# Fitting a nanobody to an anti-anti-sigma factor

The surface this nanobody covers is a largely helical patch with adjoining loops, where leucines and valines lie among polar and charged side chains. It belongs to the target, an anti-anti-sigma factor from Actinomycetes.

Target sequence: MPDRLEPIPSPCVCSESWHDTTVVVSCAGAIDMVTAPTLQQVIAAALKKQPTAVIVDLTDTELLASYGMSVLVETHQQLIPEVPLVVVADGPITRRPLELVGLADVLTIRPNLGAAFDELQTTTD

Starting nanobody: QLQLVESGGGLVQAGGSMRLSCAASRNVINHAVGWHRQAPGKQRELVAKILITWTAYADSVKGRFTISRDNTKNTVYLQMNSLKVEDTAVYYCAALESLAEKEYWGQGTQVTVSS

Here is the predicted structure of the unmutated complex.
Amino acid sequence: MPDRLEPIPSPCVCSESWHDTTVVVSCAGAIDMVTAPTLQQVIAAALKKQPTAVIVDLTDTELLASYGMSVLVETHQQLIPEVPLVVVADGPITRRPLELVGLADVLTIRPNLGAAFDELQTTTD
Amino acid sequence: QLQLVESGGGLVQAGGSMRLSCAASRNVINHAVGWHRQAPGKQRELVAKILITWTAYADSVKGRFTISRDNTKNTVYLQMNSLKVEDTAVYYCAALESLAEKEYWGQGTQVTVSS
Repeated sequence: MPDRLEPIPSPCVCSESWHDTTVVVSCAGAIDMVTAPTLQQVIAAALKKQPTAVIVDLTDTELLASYGMSVLVETHQQLIPEVPLVVVADGPITRRPLELVGLADVLTIRPNLGAAFDELQTTTD
Repeated sequence: QLQLVESGGGLVQAGGSMRLSCAASRNVINHAVGWHRQAPGKQRELVAKILITWTAYADSVKGRFTISRDNTKNTVYLQMNSLKVEDTAVYYCAALESLAEKEYWGQGTQVTVSS
């Protein structure tokens, strides 16, 4: 086992994966004032690799507070109109807060990764 | 309970400026806060909203109105420039706590724009 690690424990675990030139940033756990910078940092690192589209997948997110929603909006504003952003939000923990504050009028929100990729196909056409 | 109190309304000439304040009784950093207005005989409409740093505006006020906040004072502002007679209305502050699905409203402040 490698013992040479200095991880900073985080209630939010964010990672990136690539599907062709589309990046998927996935987050598990709570996204609040303390953890939202972690999400922002992972997105920023992914954007430096110049994706043609971005998916933020909140399927395993257990809490989405105002600071997390702010990161999504800031990402959207940075990307328009050149790079599409799709937010994957499933059920009342993530999608409902976004709808209640009115961000469904701004962000493209889809219920799962399959729907997110379908959305990106129609955007490129 | 969250209490919201609007102030800063009054009479202003067309082309003038006015700033409305919405003072909250406690921290609203986690709330979506908006200004709404209702003119006589019309439906209440959203004018502007703010969530953290994100802002949105009704088309009729874009470029003329600016929403902002000062979290040290628990206060949200609406700066209204280049005022028009059609901006005459009662302006209401509202805050939405999305996790509790609870809306809080102020009592309103009258803005009257004369030509």

All structures and binding outcomes here are computed from a model of the interface, and none is measured. Residues are numbered sequentially along each chain, without an antibody numbering scheme. Every swap is in one of the nanobody's binding loops, CDR1 to CDR3, and is compared with the current lead, the best design so far.

## 1. A32→L

What does a larger hydrophobic side chain do in CDR1? With A32→L, predicted binding is much stronger, and the variant becomes the current lead. Both residues rest against target V101. Binder L51 gains contact with target M69, while binder L96 loses V101. Leucine probably fills the space beside V101 more fully.

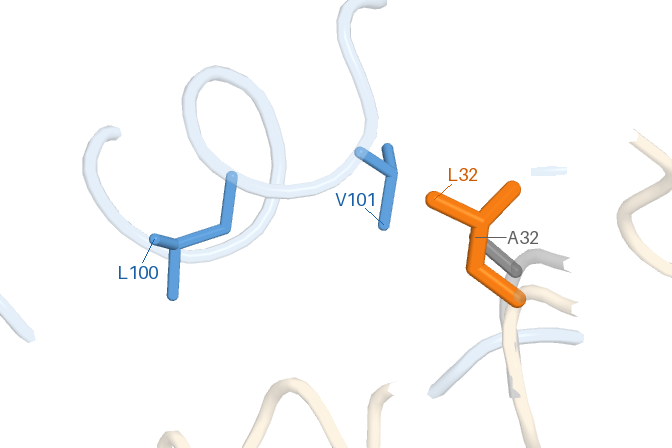
A32→L, with the old side chain gray, the new one orange, and target L100 and V101 blue. Each close-up shows one of several predicted models, with close polar atoms joined by dashes; the text goes by what most predictions agree on, which may be fewer bonds.

## 2. I29→W

How does CDR1 take the added bulk of I29→W? Predicted binding is far weaker. Isoleucine lies against target Y67, whereas tryptophan only grazes S66 and Y67, suggesting that its rigid rings cannot settle there.

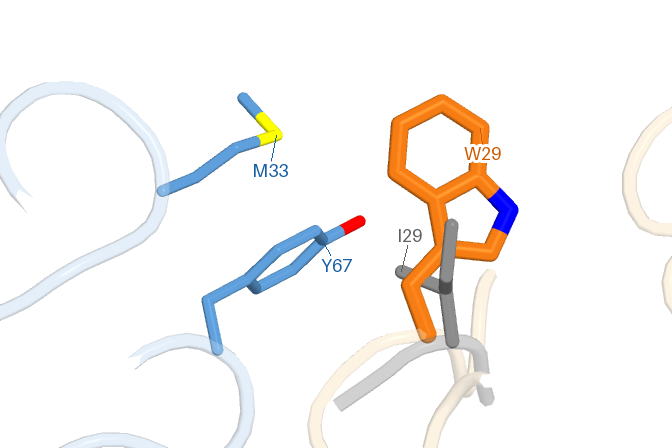
I29→W beside target M33 and Y67.

## 3. E101→Y

What if E101→Y trades a CDR3 charge for a ring? The swap makes predicted binding much weaker. Binder E101 touches target R96 and L100 and forms a salt bridge with the arginine. The tyrosine variant cannot be placed reliably, and losing the charge pair is a plausible cause.

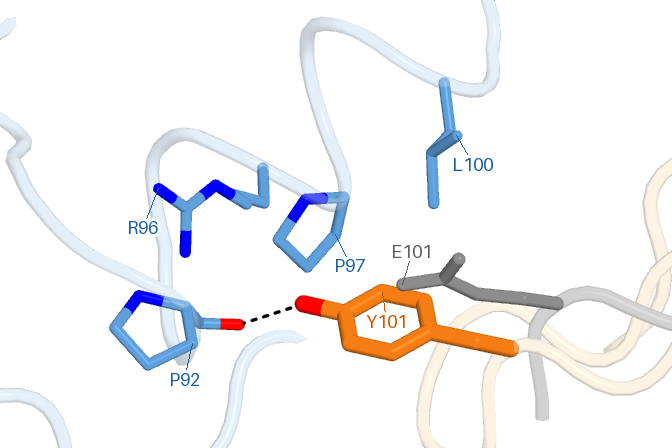
E101→Y with target R96, P97 and L100.

## 4. L99→D

What happens when L99→D adds a charge to CDR3? Predicted binding is weaker. Aspartate still meets target L63, as leucine does, but likely makes a poorer partner for that oily side chain. Elsewhere, binder L51 loses target M69 and V101, while binder N30 gains target Y67.

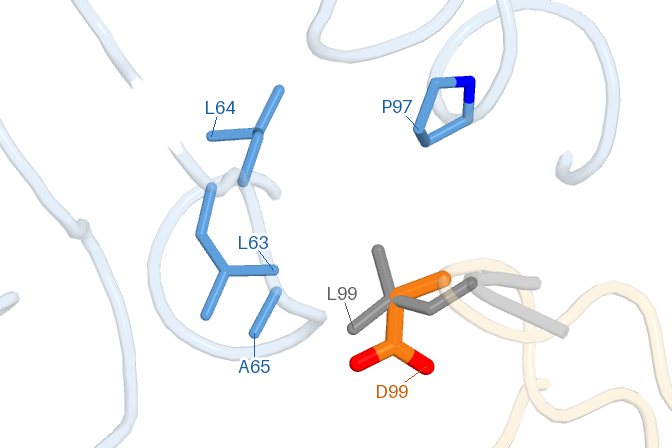
L99→D near target L63, A65 and P97.

## 5. I52→S

How does a small polar residue fare in CDR2? I52→S leaves predicted binding much weaker. Isoleucine spans target S66, Y67 and S70, but serine misses S70. The backbone hydrogen bond to S66 shifts from binder N30 to I29, and binder T53 gains a hydrogen bond to target E74. These changes apparently cannot repay the lost packing.

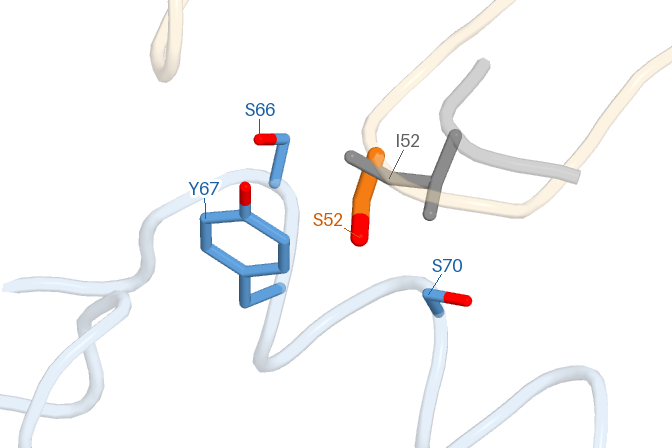
I52→S with target S66, Y67 and S70.

## 6. I52→L

And I52→L, which keeps the size but moves a branch? Predicted binding is again far weaker, and the model gives no dependable pose. The fit across target S66, Y67 and S70 seems to need isoleucine's shape as well as its hydrophobicity.

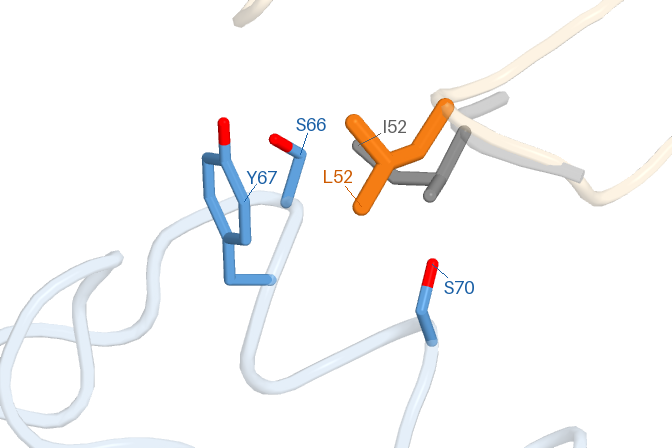
I52→L against target S66, Y67 and S70.

## 7. I29→L

What does the same exchange do in CDR1? With I29→L, predicted binding is about the same, so the current lead keeps isoleucine. Leucine only brushes target S66 and Y67, which suggests that isoleucine's closer contact with Y67 contributes little.

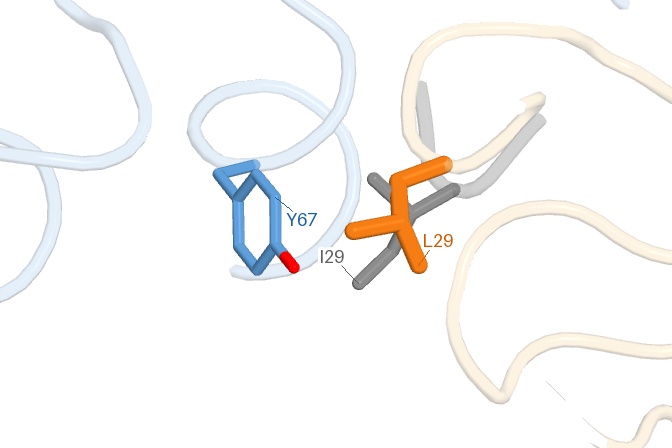
I29→L beside target Y67.

## 8. W54→Y

What comes of exchanging one aromatic for another in CDR2? W54→Y gives much weaker predicted binding. Tryptophan covers target V73 and L103, while the variant's placement is uncertain. A smaller, more polar ring may be unable to span that hydrophobic pair.

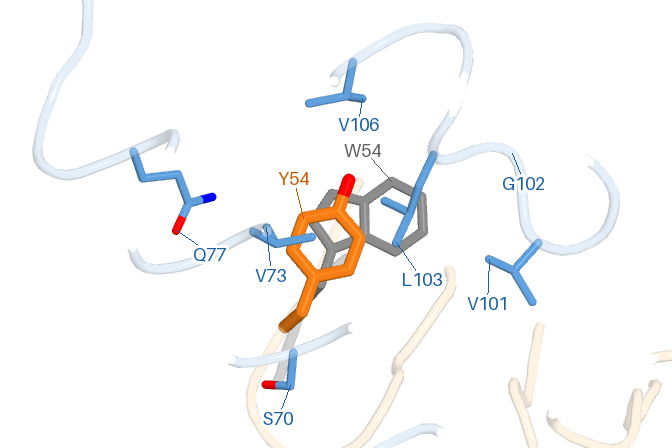
W54→Y among target S70, V73, Q77 and L103.

## 9. N30→G

What follows when N30→G removes a CDR1 side chain? Predicted binding is stronger, making this the current lead. The hydrogen bond to target S66 survives because it uses the binder's backbone, although binder I29 loosens from target Y67. No new contact explains the gain; glycine may let the loop bend more comfortably.

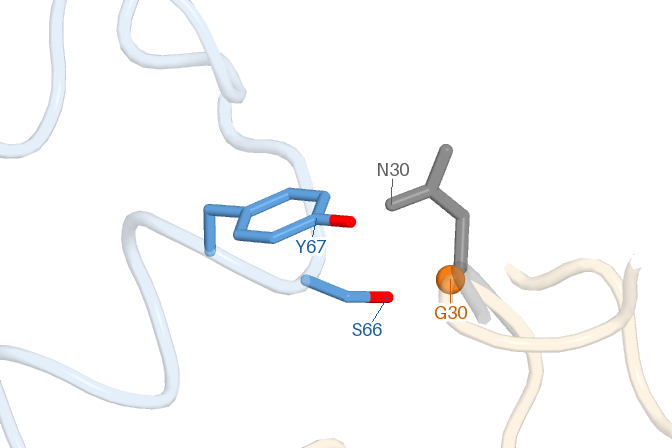
N30→G next to target S66 and Y67.

## 10. W54→Y

Does W54→Y behave differently with binder G30 in place? No, predicted binding is still far weaker. Tryptophan's contacts with target V73 and L103 again give way to an uncertain pose, so the CDR1 swap does not appear to ease this requirement.

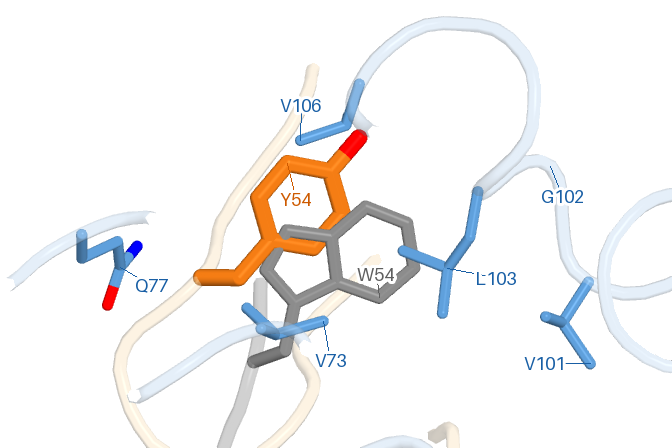
W54→Y with target V73, Q77, L103 and V106.

## 11. G30→L

What about giving position 30 a hydrophobic side chain? G30→L makes predicted binding much weaker. Glycine hydrogen-bonds to target S66 through its backbone, but the leucine variant has no trustworthy pose to compare. Its branched bulk may crowd the loop.

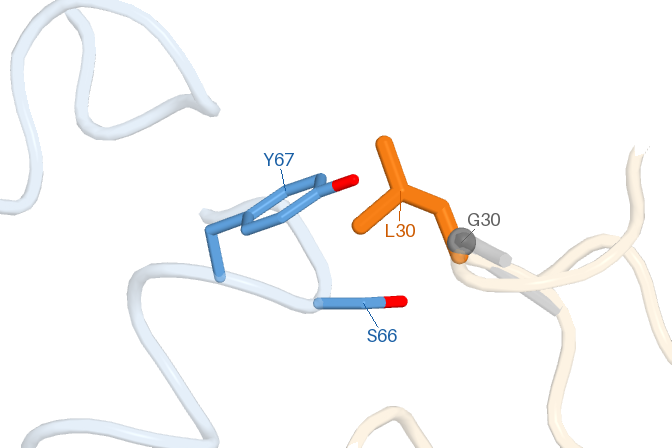
G30→L laid onto the earlier design's pose, near target S66 and Y67.

## 12. I29→E

How does CDR1 respond to the negative charge of I29→E? Predicted binding becomes stronger, and the swap is carried forward. Isoleucine by now only skims target Y67, whereas glutamate lies against it. A flexible chain with a polar tip plausibly suits both the tyrosine's ring and its hydroxyl, a combination that leucine and tryptophan lack.

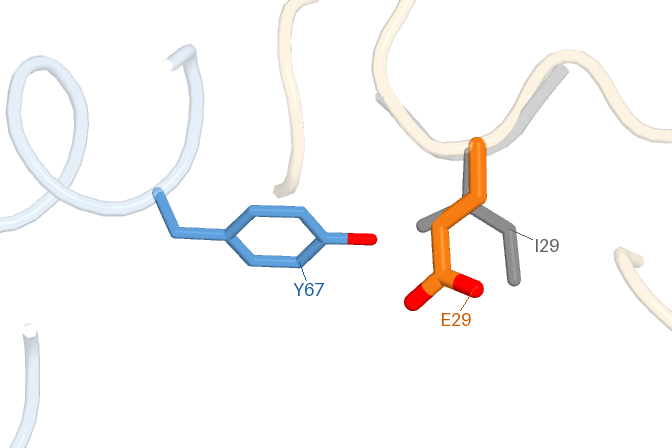
I29→E alongside target Y67.

## 13. W54→I

Can a nonaromatic hydrophobic residue stand in for the CDR2 tryptophan? With W54→I, predicted binding is much weaker, and no reliable pose emerges. Taken with the tyrosine results, this suggests that target V73 and L103 call for tryptophan's broad face.

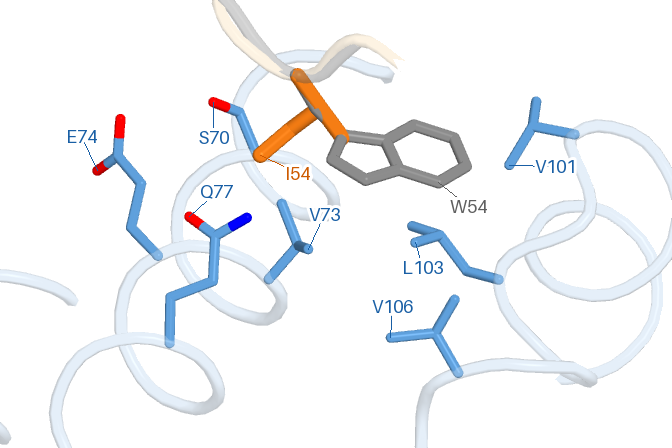
W54→I laid onto the earlier design's pose, with target V73, E74 and L103.

## 14. K49→W

What does K49→W, another CDR2 swap, bring? It brings far weaker predicted binding. Lysine donates a hydrogen bond to the backbone of target V101. The variant's position is unresolved, but a bulky ring probably cannot copy lysine's slender reach.

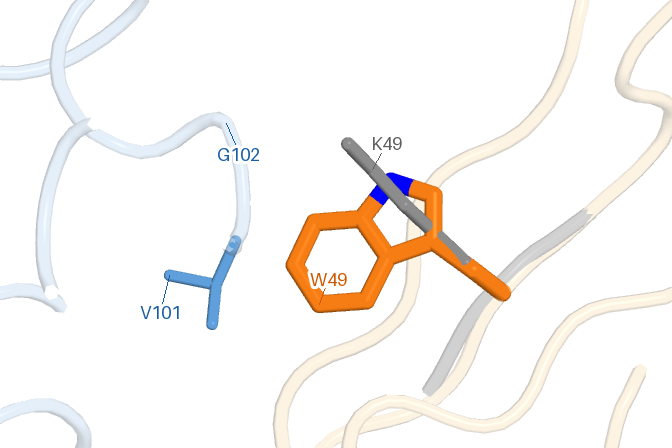
K49→W laid onto the earlier design's pose, by target V101 and G102.

## 15. G30→A

Does a single methyl group matter at position 30? G30→A leaves predicted binding essentially unchanged, and glycine stays. Alanine keeps the backbone hydrogen bond to target S66 and adds contact with Y67, to no evident benefit. Given the asparagine and leucine results, small size seems to be what counts.

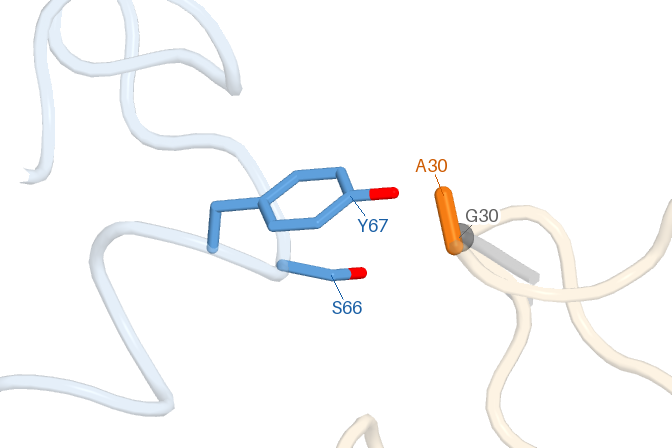
G30→A beside target S66 and Y67.

## 16. L51→Y

What if L51→Y adds a ring to CDR2? Predicted binding turns much weaker. Leucine nestles among target S66, M69 and V101, while the tyrosine variant cannot be positioned with confidence. That space may be too tight for a longer, hydroxyl-tipped side chain.

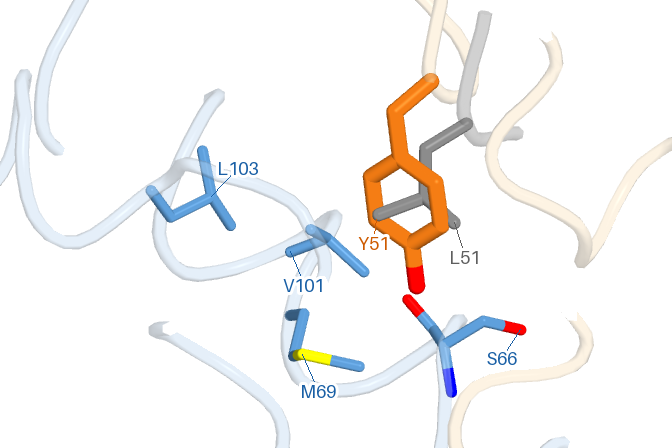
L51→Y among target S66, M69, V101 and L103.

## 17. S98→V

How does S98→V, from polar to hydrophobic, play out in CDR3? Predicted binding is stronger, and the variant takes over as the current lead. Serine makes only glancing contact with target S66, M69, L100 and V101, whereas valine sits against P97, L100 and V101. Binder L99 also gains P97, while binder E101 loses packing against target R96 but keeps the salt bridge. Better coverage of this nonpolar patch likely explains the gain.

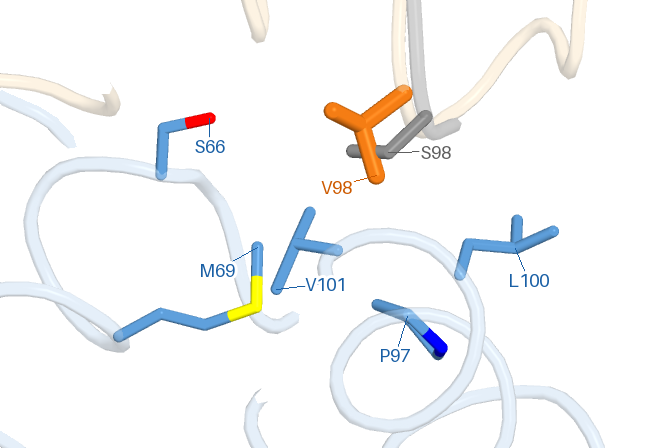
S98→V with target M69, P97, L100 and V101.

## What this target wants from a binder

The best design overall carries A32→L, N30→G, I29→E and S98→V. Its interface is modelled with confidence, and its predicted binding is much stronger than that of the starting nanobody.

Final nanobody: QLQLVESGGGLVQAGGSMRLSCAASRNVEGHLVGWHRQAPGKQRELVAKILITWTAYADSVKGRFTISRDNTKNTVYLQMNSLKVEDTAVYYCAALEVLAEKEYWGQGTQVTVSS

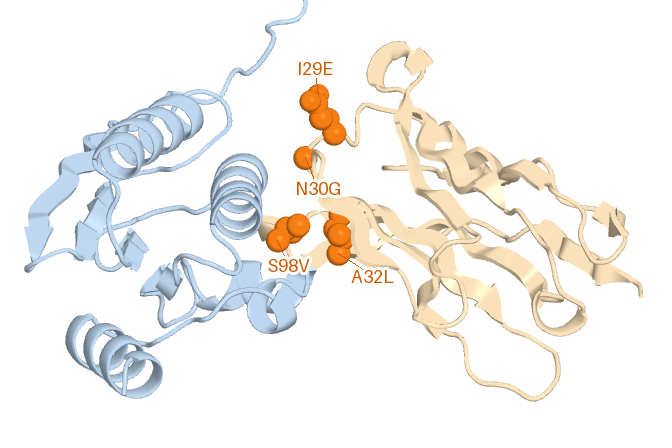
The final complex, with the target pale blue, the binder pale orange, and side chains that differ from the start as orange spheres.

The predictions favor closely fitted hydrophobic side chains around target V101, supplied by binder L32, L51 and V98. They also favor leucine at binder position 99 against target L63, isoleucine at 52 across target S66, Y67 and S70, and tryptophan at 54 over target V73 and L103.

Polar contacts complete the modelled interface. Binder E101 pairs with target R96, binder K49 reaches the backbone of target V101, and binder E29 hydrogen-bonds to target Y67. Glycine or alanine suits binder position 30, whose backbone bonds to target S66. Binder T53 bonds to target E74, though no swap tests its importance.

The predictions argue against large side chains at binder position 30, tryptophan at 29 or 49, tyrosine at 51 or 101, and a negative charge at 99. At 52 and 54, even conservative swaps make predicted binding much weaker, so shape appears to matter there as much as chemical class.